Target, the bacterial S23 ribosomal protein (possibly one domain of it): MAQIQSHRDLIVWQKSMDMVVQVYQLSTHFPSTEIYRLTAQITRSAASVPANIAEGHARGSGKDYAHFLAIAKGSLMETETFLMLAVRLNYLSENQAHPTLYLITEISKMLTTLRNRILQSKN
Starting binder, an antibody Fv with a heavy chain (HC) and a light chain (LC): VH: EVQLVESGGGLVQPGGSLRLSCAASGFTIDDYTMHWVRQAPGKGLEWVASIYPFYGMTYYADSVKGRFTISADTSKNTAYLQMNSLRAEDTAVYYCARGPSQQRSYYGRFDYWGQGTLVTVSS VL: DIQMTQSPSSLSASVGDRVTITCRASQSIRNRLAWYQQKPGKAPKLLIYSASNLQSGVPSRFSGSRSGTDFTLTISSLQPEDFATYYCQQLDWSLSTFGQGTKVEIK

Here is the predicted structure of the unmutated complex.
């Protein structure tokens, strides 16, 4: 039986899941006073990235897919902002955050490319 | 039938440049990742560079970063490796390989390889 | 960066022997590992992908397994055509790393 293509086969979804894991790992360096503040916000925004990719992929129209990819990119930029804030607060060093910030840049380019290709298939 | 044919190898002096080509047939390179792997005489395999033509994303081994550029021309179904500032340690057989489909699966593997093209960097 | 430590670097074996080659990843790579066979003067040939999946056209005497970060290629009964060099390869999204190779020689 041919394997059904799902969001799990999308490289951008898989990279986003890896990014979420890295954000969770980095957040262990945050002070416990941030558990319900920065830690909670960054882990929620990071997890929203692959979640919105998956929801957009599951929708039946390119318009819906493009919409959820835009939401995913918004959550990705929110996550980037919180990582940069964590560096400014000295919760992380620049070297600690850099691999995850680089991965975020790659995912951002992928989301933009994918969304543009979907919208170009329309008039 | 999937085929990969490398060309452009030869003898070059240190500091020189070469451009390798990998002509693909039997598949569309926009749907797959494409890679260069090299093997110095009597040595093991070393990954050099990868391109995701659909996304335009490129990745390089530290040993070649800043000197080599991987690219793809999807209209010619061909991947390229521009090699600048060549050194004696760049002497190797250079293989082109096809990686996983970007649309279907993330199963990391190089399932088809060319026969390689020899690059010799010598004064 | 992920490093792949392959062992042994060479081994001698007789036809019919069970041969085991090991790769260890420096960190978790899940099942993102492939095995290749290379004969002199030839391009590598894919044997195993995703740690344990046999590539089409590869004999069933080849198998792959994973335990944590340790990966094993097994040849259950070595044949004359199996004398070659074997490489493991880690494939992450952006980077790839080969083990240093294991040469399997006739005893």
């Amino acid at each position: 039986m041919a394997q059904i293509q799902s969001h799990r086969d999308l490289i951008v979804w898989q990279k986003s899941m890896d990014m979420v894991v890295q954000v969770y790992q980095l957040s262990t360096h945050f002070p416990s006073t941030e558990i319900y503040r920065l830690t909670a916000q960054i882990t929620r925004s990071a997890a929203s990235v692959p979640a919105n990719i998956a929801e957009g992929h599951a929708r039946g129209s390119g318009k819906d897919y493009a919409h959820f990819l835009a939401i995913a990119k918004g959550s990705l930029m929110e996550t980037e902002t919180f990582l940069m804030l964590a560096v400014r607060l000295n919760y992380l060093s620049e070297n600690q955050a850099h691999p995850t910030l680089y991965l975020i840049t790659e995912i951002s380019k992928m989301l933009t490319t994918l969304r543009n290709r979907i919208l170009q298939s329309k008039n | 039938e999937v085929q990969l044919v490398e060309s452009g190898g030869g003898l070059v002096q240190p500091g020189g440049s070469l451009r390798l080509s990998c002509a693909a047939s039997g598949f569309t390179i926009d749907d797959y990742t494409m890679h260069w792997v090299r093997q110095a005489p009597g040595k093991g395999l070393e990954w050099v560079a990868s391109i995701y033509p659909f996304y335009g994303m490129t990745y390089y081994a530290d040993s070649v970063k800043g000197r080599f550029t991987i690219s793809a021309d999807t209209s010619k179904n061909t991947a390229y490796l521009q090699m600048n500032s060549l050194r004696a340690e760049d002497t190797a057989v250079y293989y082109c390989a096809r990686g996983p489909s970007q649309q279907r699966s993330y199963y990391g593997r190089f399932d088809y390889w060319g026969q390689g093209t020899l690059v010799t960097v010598s004064s | 960066d992920i490093q792949m430590t392959q062992s042994p670097s060479s081994l001698s074996a007789s036809v019919g022997d069970r041969v085991t080659i090991t790769c260890r990843a420096s960190q978790s790579i899940r099942n993102r590992l492939a095995w290749y066979q290379q004969k002199p003067g030839k391009a590598p040939k894919l044997l195993i992908y995703s740690a344990s999946n046999l590539q089409s056209g590869v004999p069933s005497r080849f198998s792959g397994s994973r335990s944590g970060t340790d990966f094993t290629l097994t040849i259950s009964s070595l044949q004359p055509e199996d004398f070659a060099t074997y490489y493991c390869q880690q494939l992450d999204w952006s980077l790839s790393t080969f083990g240093q190779g294991t040469k399997v020689e006739i005893k």
The structures and binding effects below all come from computation; they are reasonable model guesses, and none has been measured.

Step 1 makes the edit HC Y55F in CDR-H2, with residues counted sequentially along each chain. In the starting design, HC Tyr55 lies against target residues Ile11, Met110 and Thr113. Y55F outcome: binder likely on par with the starting design, which remains the current lead. HC Phe55 keeps the same three neighbors. The two side chains differ only by a hydroxyl, so that group probably contributes little here, while the ring does the packing.

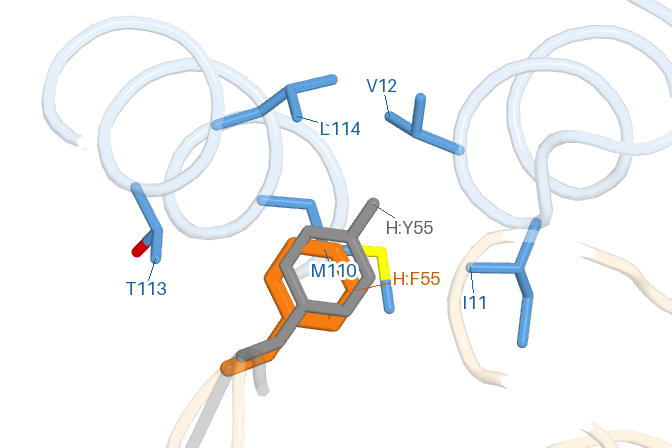
Close-up of HC Y55F, with the old side chain in gray, the new one in orange, and target residues Ile11, Val12, Met110, Thr113 and Leu114 in blue. Here and below, any dashes link polar atoms that lie close in one sampled model; the text follows the consensus of the predictions, so the two can differ.

Step 2 applies HC G56D to the starting design, so position 55 is still Tyr. HC Gly56, also in CDR-H2, has no steady contact with the target. Per the model, G56D probably boosts affinity for the target, and the edited design becomes the current lead. The backbone of HC Asp56 now hydrogen-bonds to target Lys109. The new side chain itself makes no recorded contact, though its negative charge may suit a neighborhood that includes a lysine.

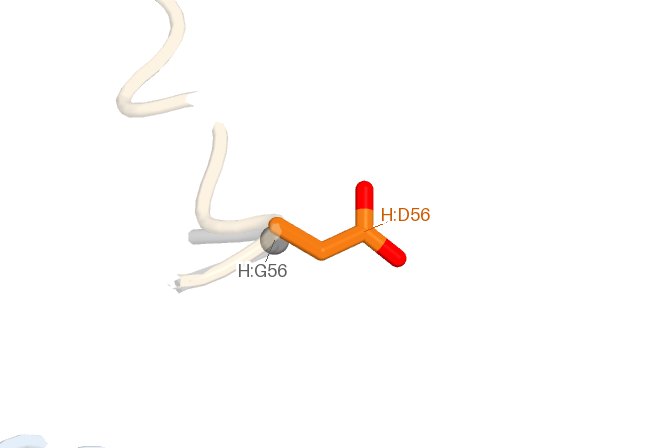
Close-up of HC G56D; no target residue is close enough to be drawn.

Step 3 moves to CDR-H3 with HC Q102W. In the current lead, HC Gln102 rests against target Ile4. Carrying Q102W, the binder is predicted to bind worse than the current lead, so Gln102 stays. The model does not settle on a reliable placement for the variant, which leaves no new contacts to read. One possibility is that the much larger Trp does not fit easily into this version of the interface.

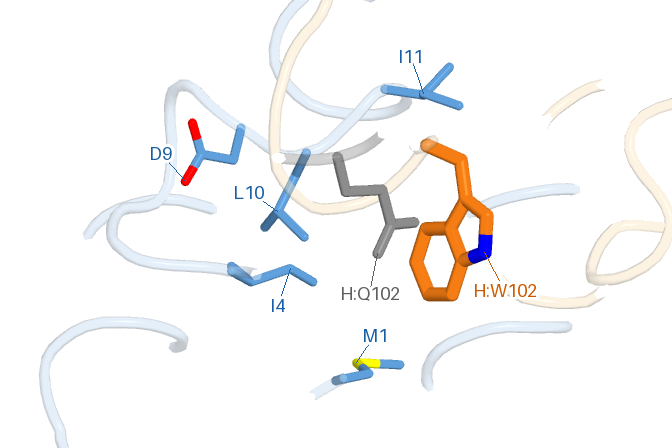
Close-up of HC Q102W, the variant laid onto the earlier design's pose, with target residues Met1, Ile4, Asp9, Leu10 and Ile11.

Step 4 combines two edits, HC Y32I in CDR-H1 and HC Y55L in CDR-H2. HC Tyr32 has no steady target contact, whereas HC Tyr55 packs against target Met110 and Thr113. Together, Y32I and Y55L appear to impair predicted binding severely, and neither is kept. No dependable arrangement emerges for the pair. Both edits replace an aromatic ring with an aliphatic chain. The loss at position 55 is the more obvious suspect, since that ring touches the target, but the two effects cannot be separated here.

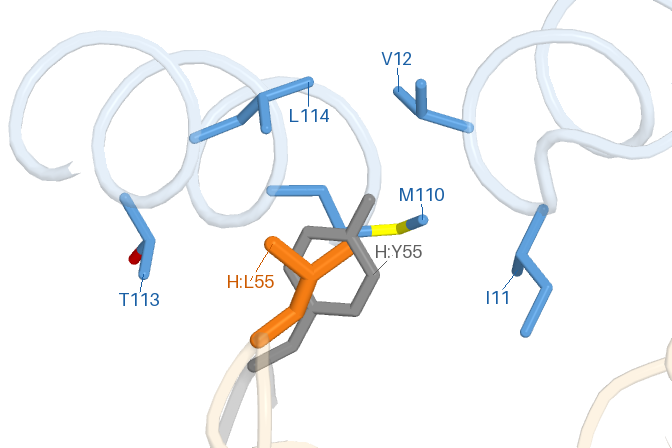
Close-up of HC Y55L, with target residues Ile11, Val12, Met110, Thr113 and Leu114.

Step 5 pairs HC Y59F in CDR-H2 with HC Y106S in CDR-H3. HC Tyr59 both hydrogen-bonds to and packs against target Glu106, and HC Tyr106 packs against target Gln14. Y59F plus Y106S outcome: binder likely much looser than the current lead, which is unchanged. The variant's binding mode is too uncertain to interpret. Phe59 lacks the hydroxyl needed for a side-chain hydrogen bond, and Ser106 is too small to replace a ring's packing, so either loss, or both, may be responsible.

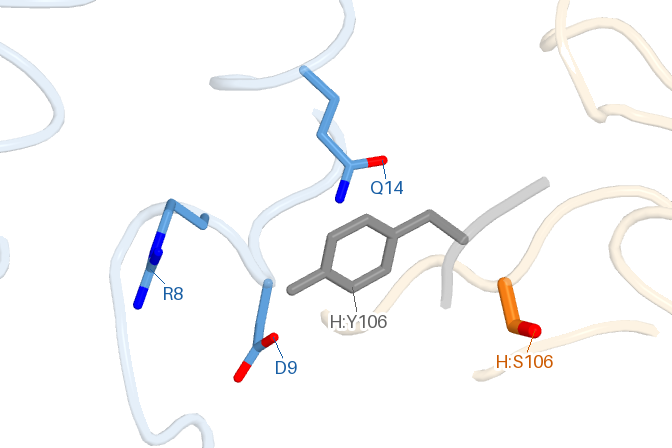
Close-up of HC Y106S, with target residues Arg8, Asp9 and Gln14.

Step 6 brings back two earlier edits, this time together: HC Y55F and HC Q102W. In the current lead, HC Tyr55 packs on target Met110 and Thr113, and HC Gln102 on target Ile4. Per the model, the pair probably boosts affinity for the target by a wide margin, and both edits enter the current lead. HC Phe55 keeps its two neighbors. HC Trp102 now packs on target Ile11 and Leu114, with a backbone-to-backbone hydrogen bond to Ile11, and LC Trp93 gains packing on target Asp18. A large aromatic suits the greasy Ile11 and Leu114. Still, Q102W was predicted to be worse beside Tyr55, so the gain seems to belong to the combination, and the contacts do not show why Phe55 would matter to it.

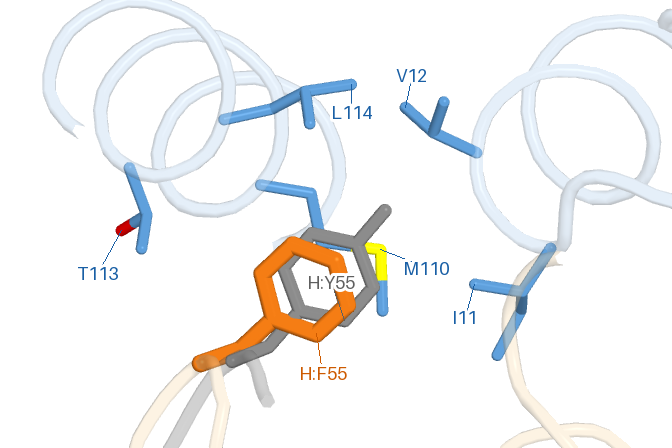
Close-up of HC Y55F, with target residues Ile11, Val12, Met110, Thr113 and Leu114.

Step 7 takes HC position 102 back to glutamine with W102Q and adds LC R30Y in CDR-L1. HC Trp102 has the Ile11 and Leu114 contacts just described, and LC Arg30 forms a salt bridge with target Asp18. Carrying W102Q and R30Y, the binder is predicted to bind far worse than the current lead, so both original residues stay. The model offers no trustworthy pose. Gln102 gives up a broad hydrophobic surface and Tyr30 gives up a positive charge facing an aspartate; how much each costs is unresolved.

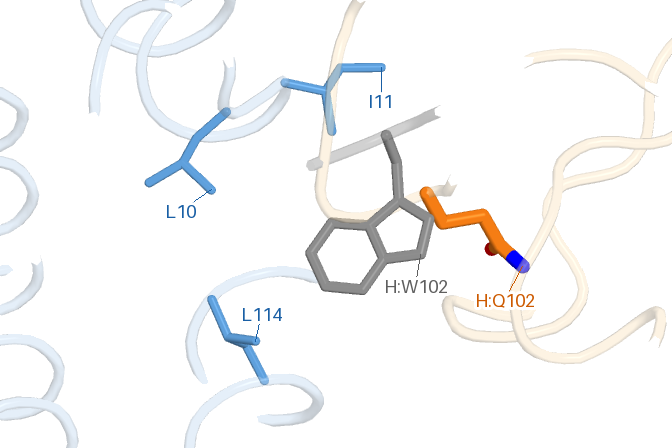
Close-up of HC W102Q, with target residues Leu10, Ile11 and Leu114.

Step 8 tests HC position 55 alone, with F55S. HC Phe55 packs on target Met110 and Thr113. F55S appears to impair predicted binding to the target strongly, and Phe55 is retained. The complex is no longer placed with any certainty. The likely reason is that serine is small and polar, and cannot cover the hydrophobic surface that the Phe ring covers.

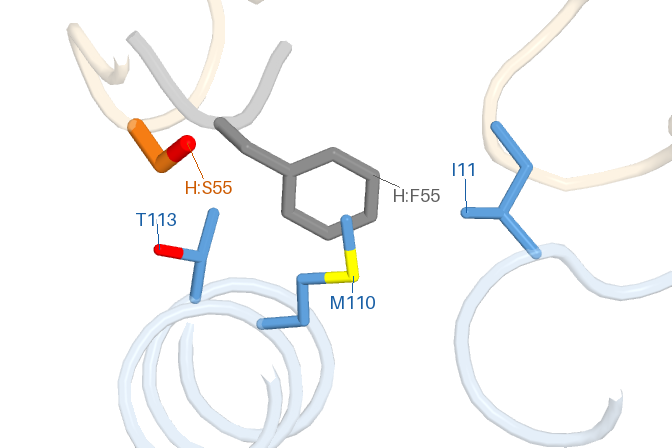
Close-up of HC F55S, with target residues Ile11, Met110 and Thr113.

Step 9 changes two other aromatics of CDR-H2, with HC Y52M and HC F54E. HC Tyr52 packs on target Ile11 and Met110, while HC Phe54 packs on target Thr113, Leu114 and Arg117. Y52M plus F54E outcome: binder likely far looser than the current lead, which stands. The binder shifts on the target. HC Met52 keeps only Ile11, and HC Glu54 forms a salt bridge with Arg117. HC Asp31 also pairs with Arg117, where HC Asp30 did before, and HC Phe55 moves onto Lys109. The hydrogen bonds from HC Asp56 to Lys109 and from HC Trp102 to Ile11 disappear. The new charge pairs apparently do not repay the lost packing and hydrogen bonds, though the blame cannot be divided between the two edits.

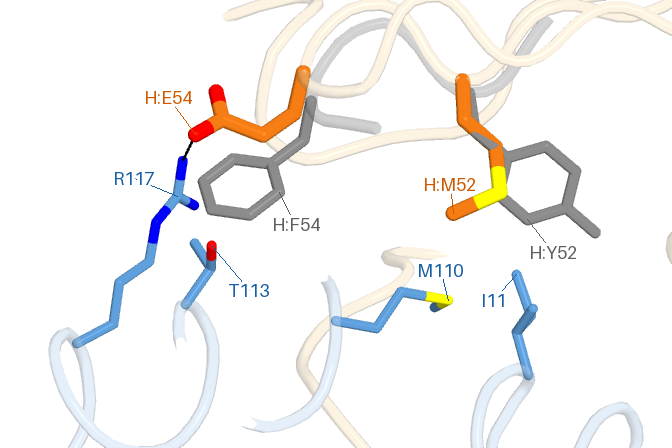
Close-up of HC F54E and HC Y52M, the old binder laid onto the new pose, with target residues Ile11, Met110, Thr113 and Arg117.

Step 10 edits CDR-H3 with HC Q103R. HC Gln103 has only slight contact with target Gln5, Asp9 and Leu10. Per the model, Q103R probably lowers affinity for the target, and Gln103 stays. The backbone of HC Arg103 gains a hydrogen bond to Gln5, so the listed contacts do not explain the decline. The added positive charge finds no recorded partner, even with Asp9 nearby.

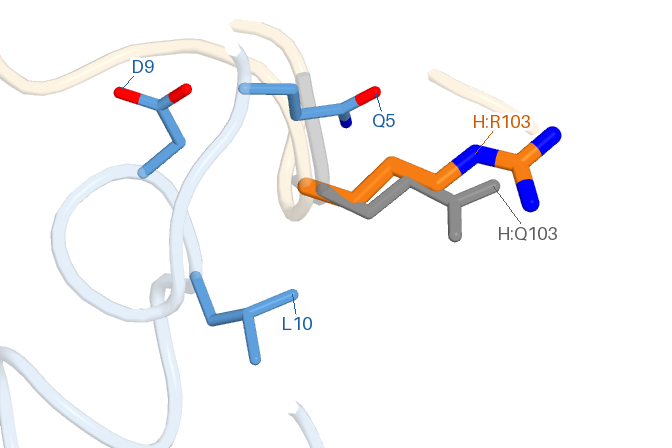
Close-up of HC Q103R, with target residues Gln5, Asp9 and Leu10.

Step 11 returns to HC position 55 with F55I. HC Phe55 still packs on target Met110 and Thr113. Carrying F55I, the binder is predicted to bind far worse than the current lead, and Phe55 remains. Again the variant has no well-defined placement. Isoleucine is hydrophobic, so greasiness alone seems insufficient; the flat breadth of an aromatic ring probably matters too.

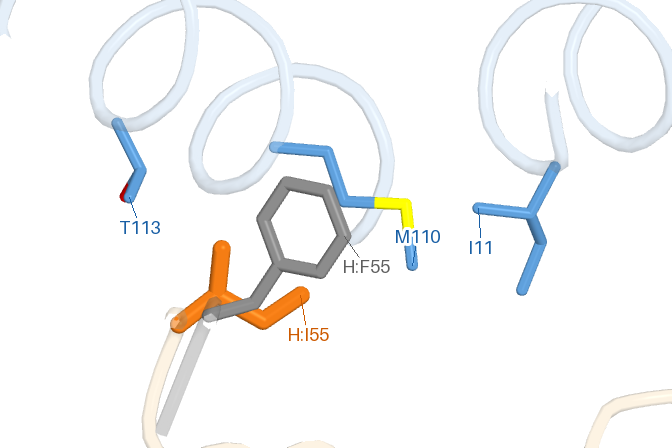
Close-up of HC F55I, the variant laid onto the earlier design's pose, with target residues Ile11, Met110 and Thr113.

Step 12 makes two neighboring edits in CDR-L3, LC D92N and LC W93G. LC Asp92 has no steady target contact in the current lead. LC Trp93 packs on target Ile11, Gln14, Lys15 and Asp18, and hydrogen-bonds to Asp18. D92N and W93G together appear to improve predicted binding to the target, and both are carried forward. Neither LC Asn92 nor LC Gly93 makes a steady contact, so the contacts do not account for the gain. Removing a negative charge from the vicinity of Asp18 may help, but the pair was not split.

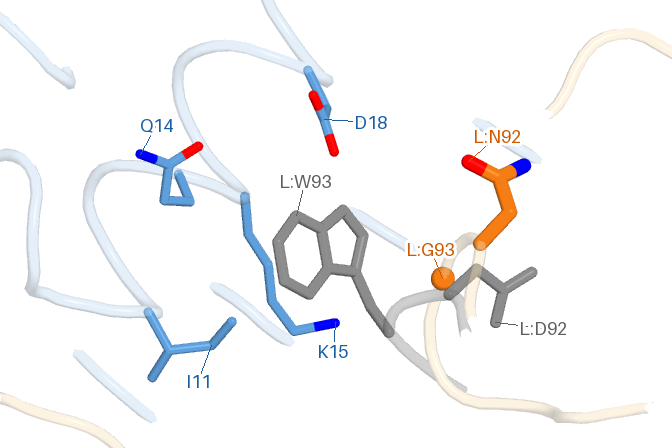
Close-up of LC W93G and LC D92N, with target residues Ile11, Gln14, Lys15 and Asp18.

Step 13 tests HC position 59 alone, with Y59R. HC Tyr59 hydrogen-bonds to and packs on target Glu106. Y59R outcome: binder likely far looser than the current lead, so Tyr59 stays. HC Arg59 still packs on Glu106 and forms a salt bridge with it, but it also sits close to the like-charged target Lys15, and LC Ser94 loses its hydrogen bond to Glu106. Repulsion from Lys15 may offset the new salt bridge.

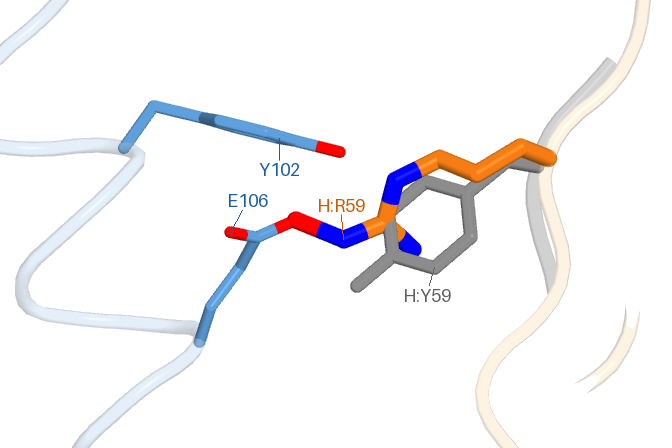
Close-up of HC Y59R, with target residues Tyr102 and Glu106.

Step 14 combines HC R104K and HC Y106W in CDR-H3. HC Arg104 packs on target Gln5, and HC Tyr106 on target Gln14. Per the model, the pair probably does not alter affinity for the target, and neither edit is adopted. The backbone of HC Lys104 hydrogen-bonds to target Gln3, while HC Trp106 keeps Gln14 and adds Ile11. Both swaps preserve the general character of the side chain, positive at 104 and aromatic at 106, which may be why little changes.

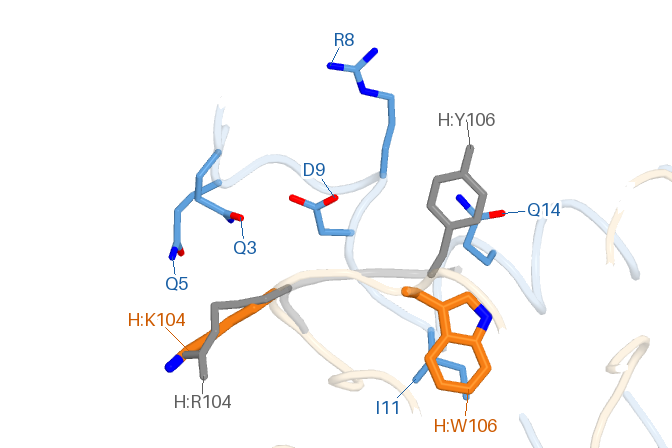
Close-up of HC Y106W and HC R104K, with target residues Gln3, Gln5, Arg8, Asp9, Ile11 and Gln14.

Step 15 makes HC Y106R, with Arg104 in place. HC Tyr106 packs on target Gln14. Carrying Y106R, the binder is predicted to bind better than the current lead, and it takes over that role. HC Arg106 forms a salt bridge with target Asp9 and packs on Arg8 and Asp9, and the backbone of HC Ser105 gains a hydrogen bond to Gln14. Attraction to Asp9 probably outweighs the nearby like charge of Arg8.

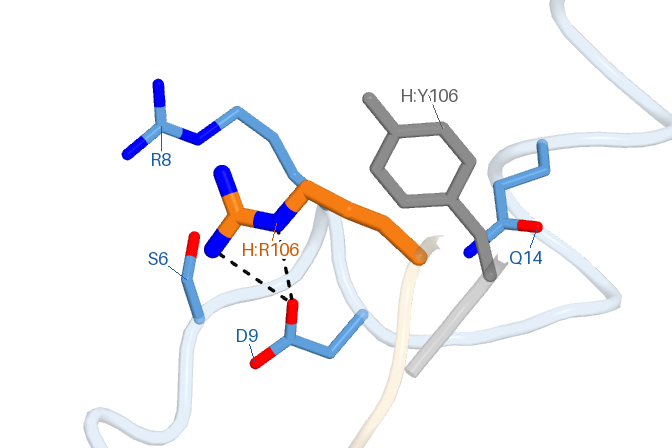
Close-up of HC Y106R, with target residues Ser6, Arg8, Asp9 and Gln14.

The best design of the run is this last one, predicted to bind far better than the starting design. It carries HC Y55F, G56D, Q102W and Y106R, with LC D92N and W93G: VH: EVQLVESGGGLVQPGGSLRLSCAASGFTIDDYTMHWVRQAPGKGLEWVASIYPFFDMTYYADSVKGRFTISADTSKNTAYLQMNSLRAEDTAVYYCARGPSWQRSRYGRFDYWGQGTLVTVSS VL: DIQMTQSPSSLSASVGDRVTITCRASQSIRNRLAWYQQKPGKAPKLLIYSASNLQSGVPSRFSGSRSGTDFTLTISSLQPEDFATYYCQQLNGSLSTFGQGTKVEIK

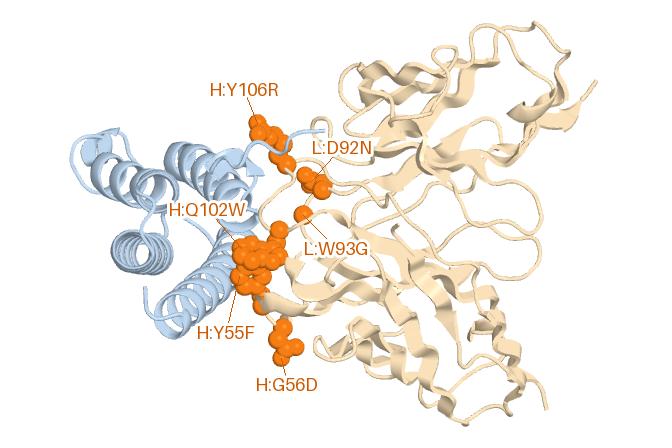
The whole final complex, with the target in pale blue, the binder in pale orange, and the side chains that differ from the start as orange spheres.

The predictions favor a binder that sets aromatic side chains against the target's hydrophobic helical surface and places charges opposite its charged residues. HC position 55 wants an aromatic ring over Met110 and Thr113: Phe and Tyr were on par in the starting design, while Ser and Ile each failed alone in place of Phe. HC Tyr52 and Phe54 also look worth keeping, though they were changed only together. HC position 59 favors Tyr, which reaches Glu106; Arg failed there alone, and Phe failed only alongside another edit. At HC position 102, Trp covers Ile11 and Leu114, but its predicted benefit appeared with Phe55, not with Tyr55. HC position 106 favors Arg, which can pair with Asp9.

Charge needs careful placement. HC Asp30 pairs with Arg117, and LC Arg30 and Arg32 both pair with Asp18, although none of the three was tested alone. New positive charge is best kept away from Lys15, and Arg at HC position 103 is disfavored for reasons the contacts leave open. At LC positions 92 and 93, the predictions favor Asn and Gly as a pair, a reminder that more contacts do not always mean a better predicted binder.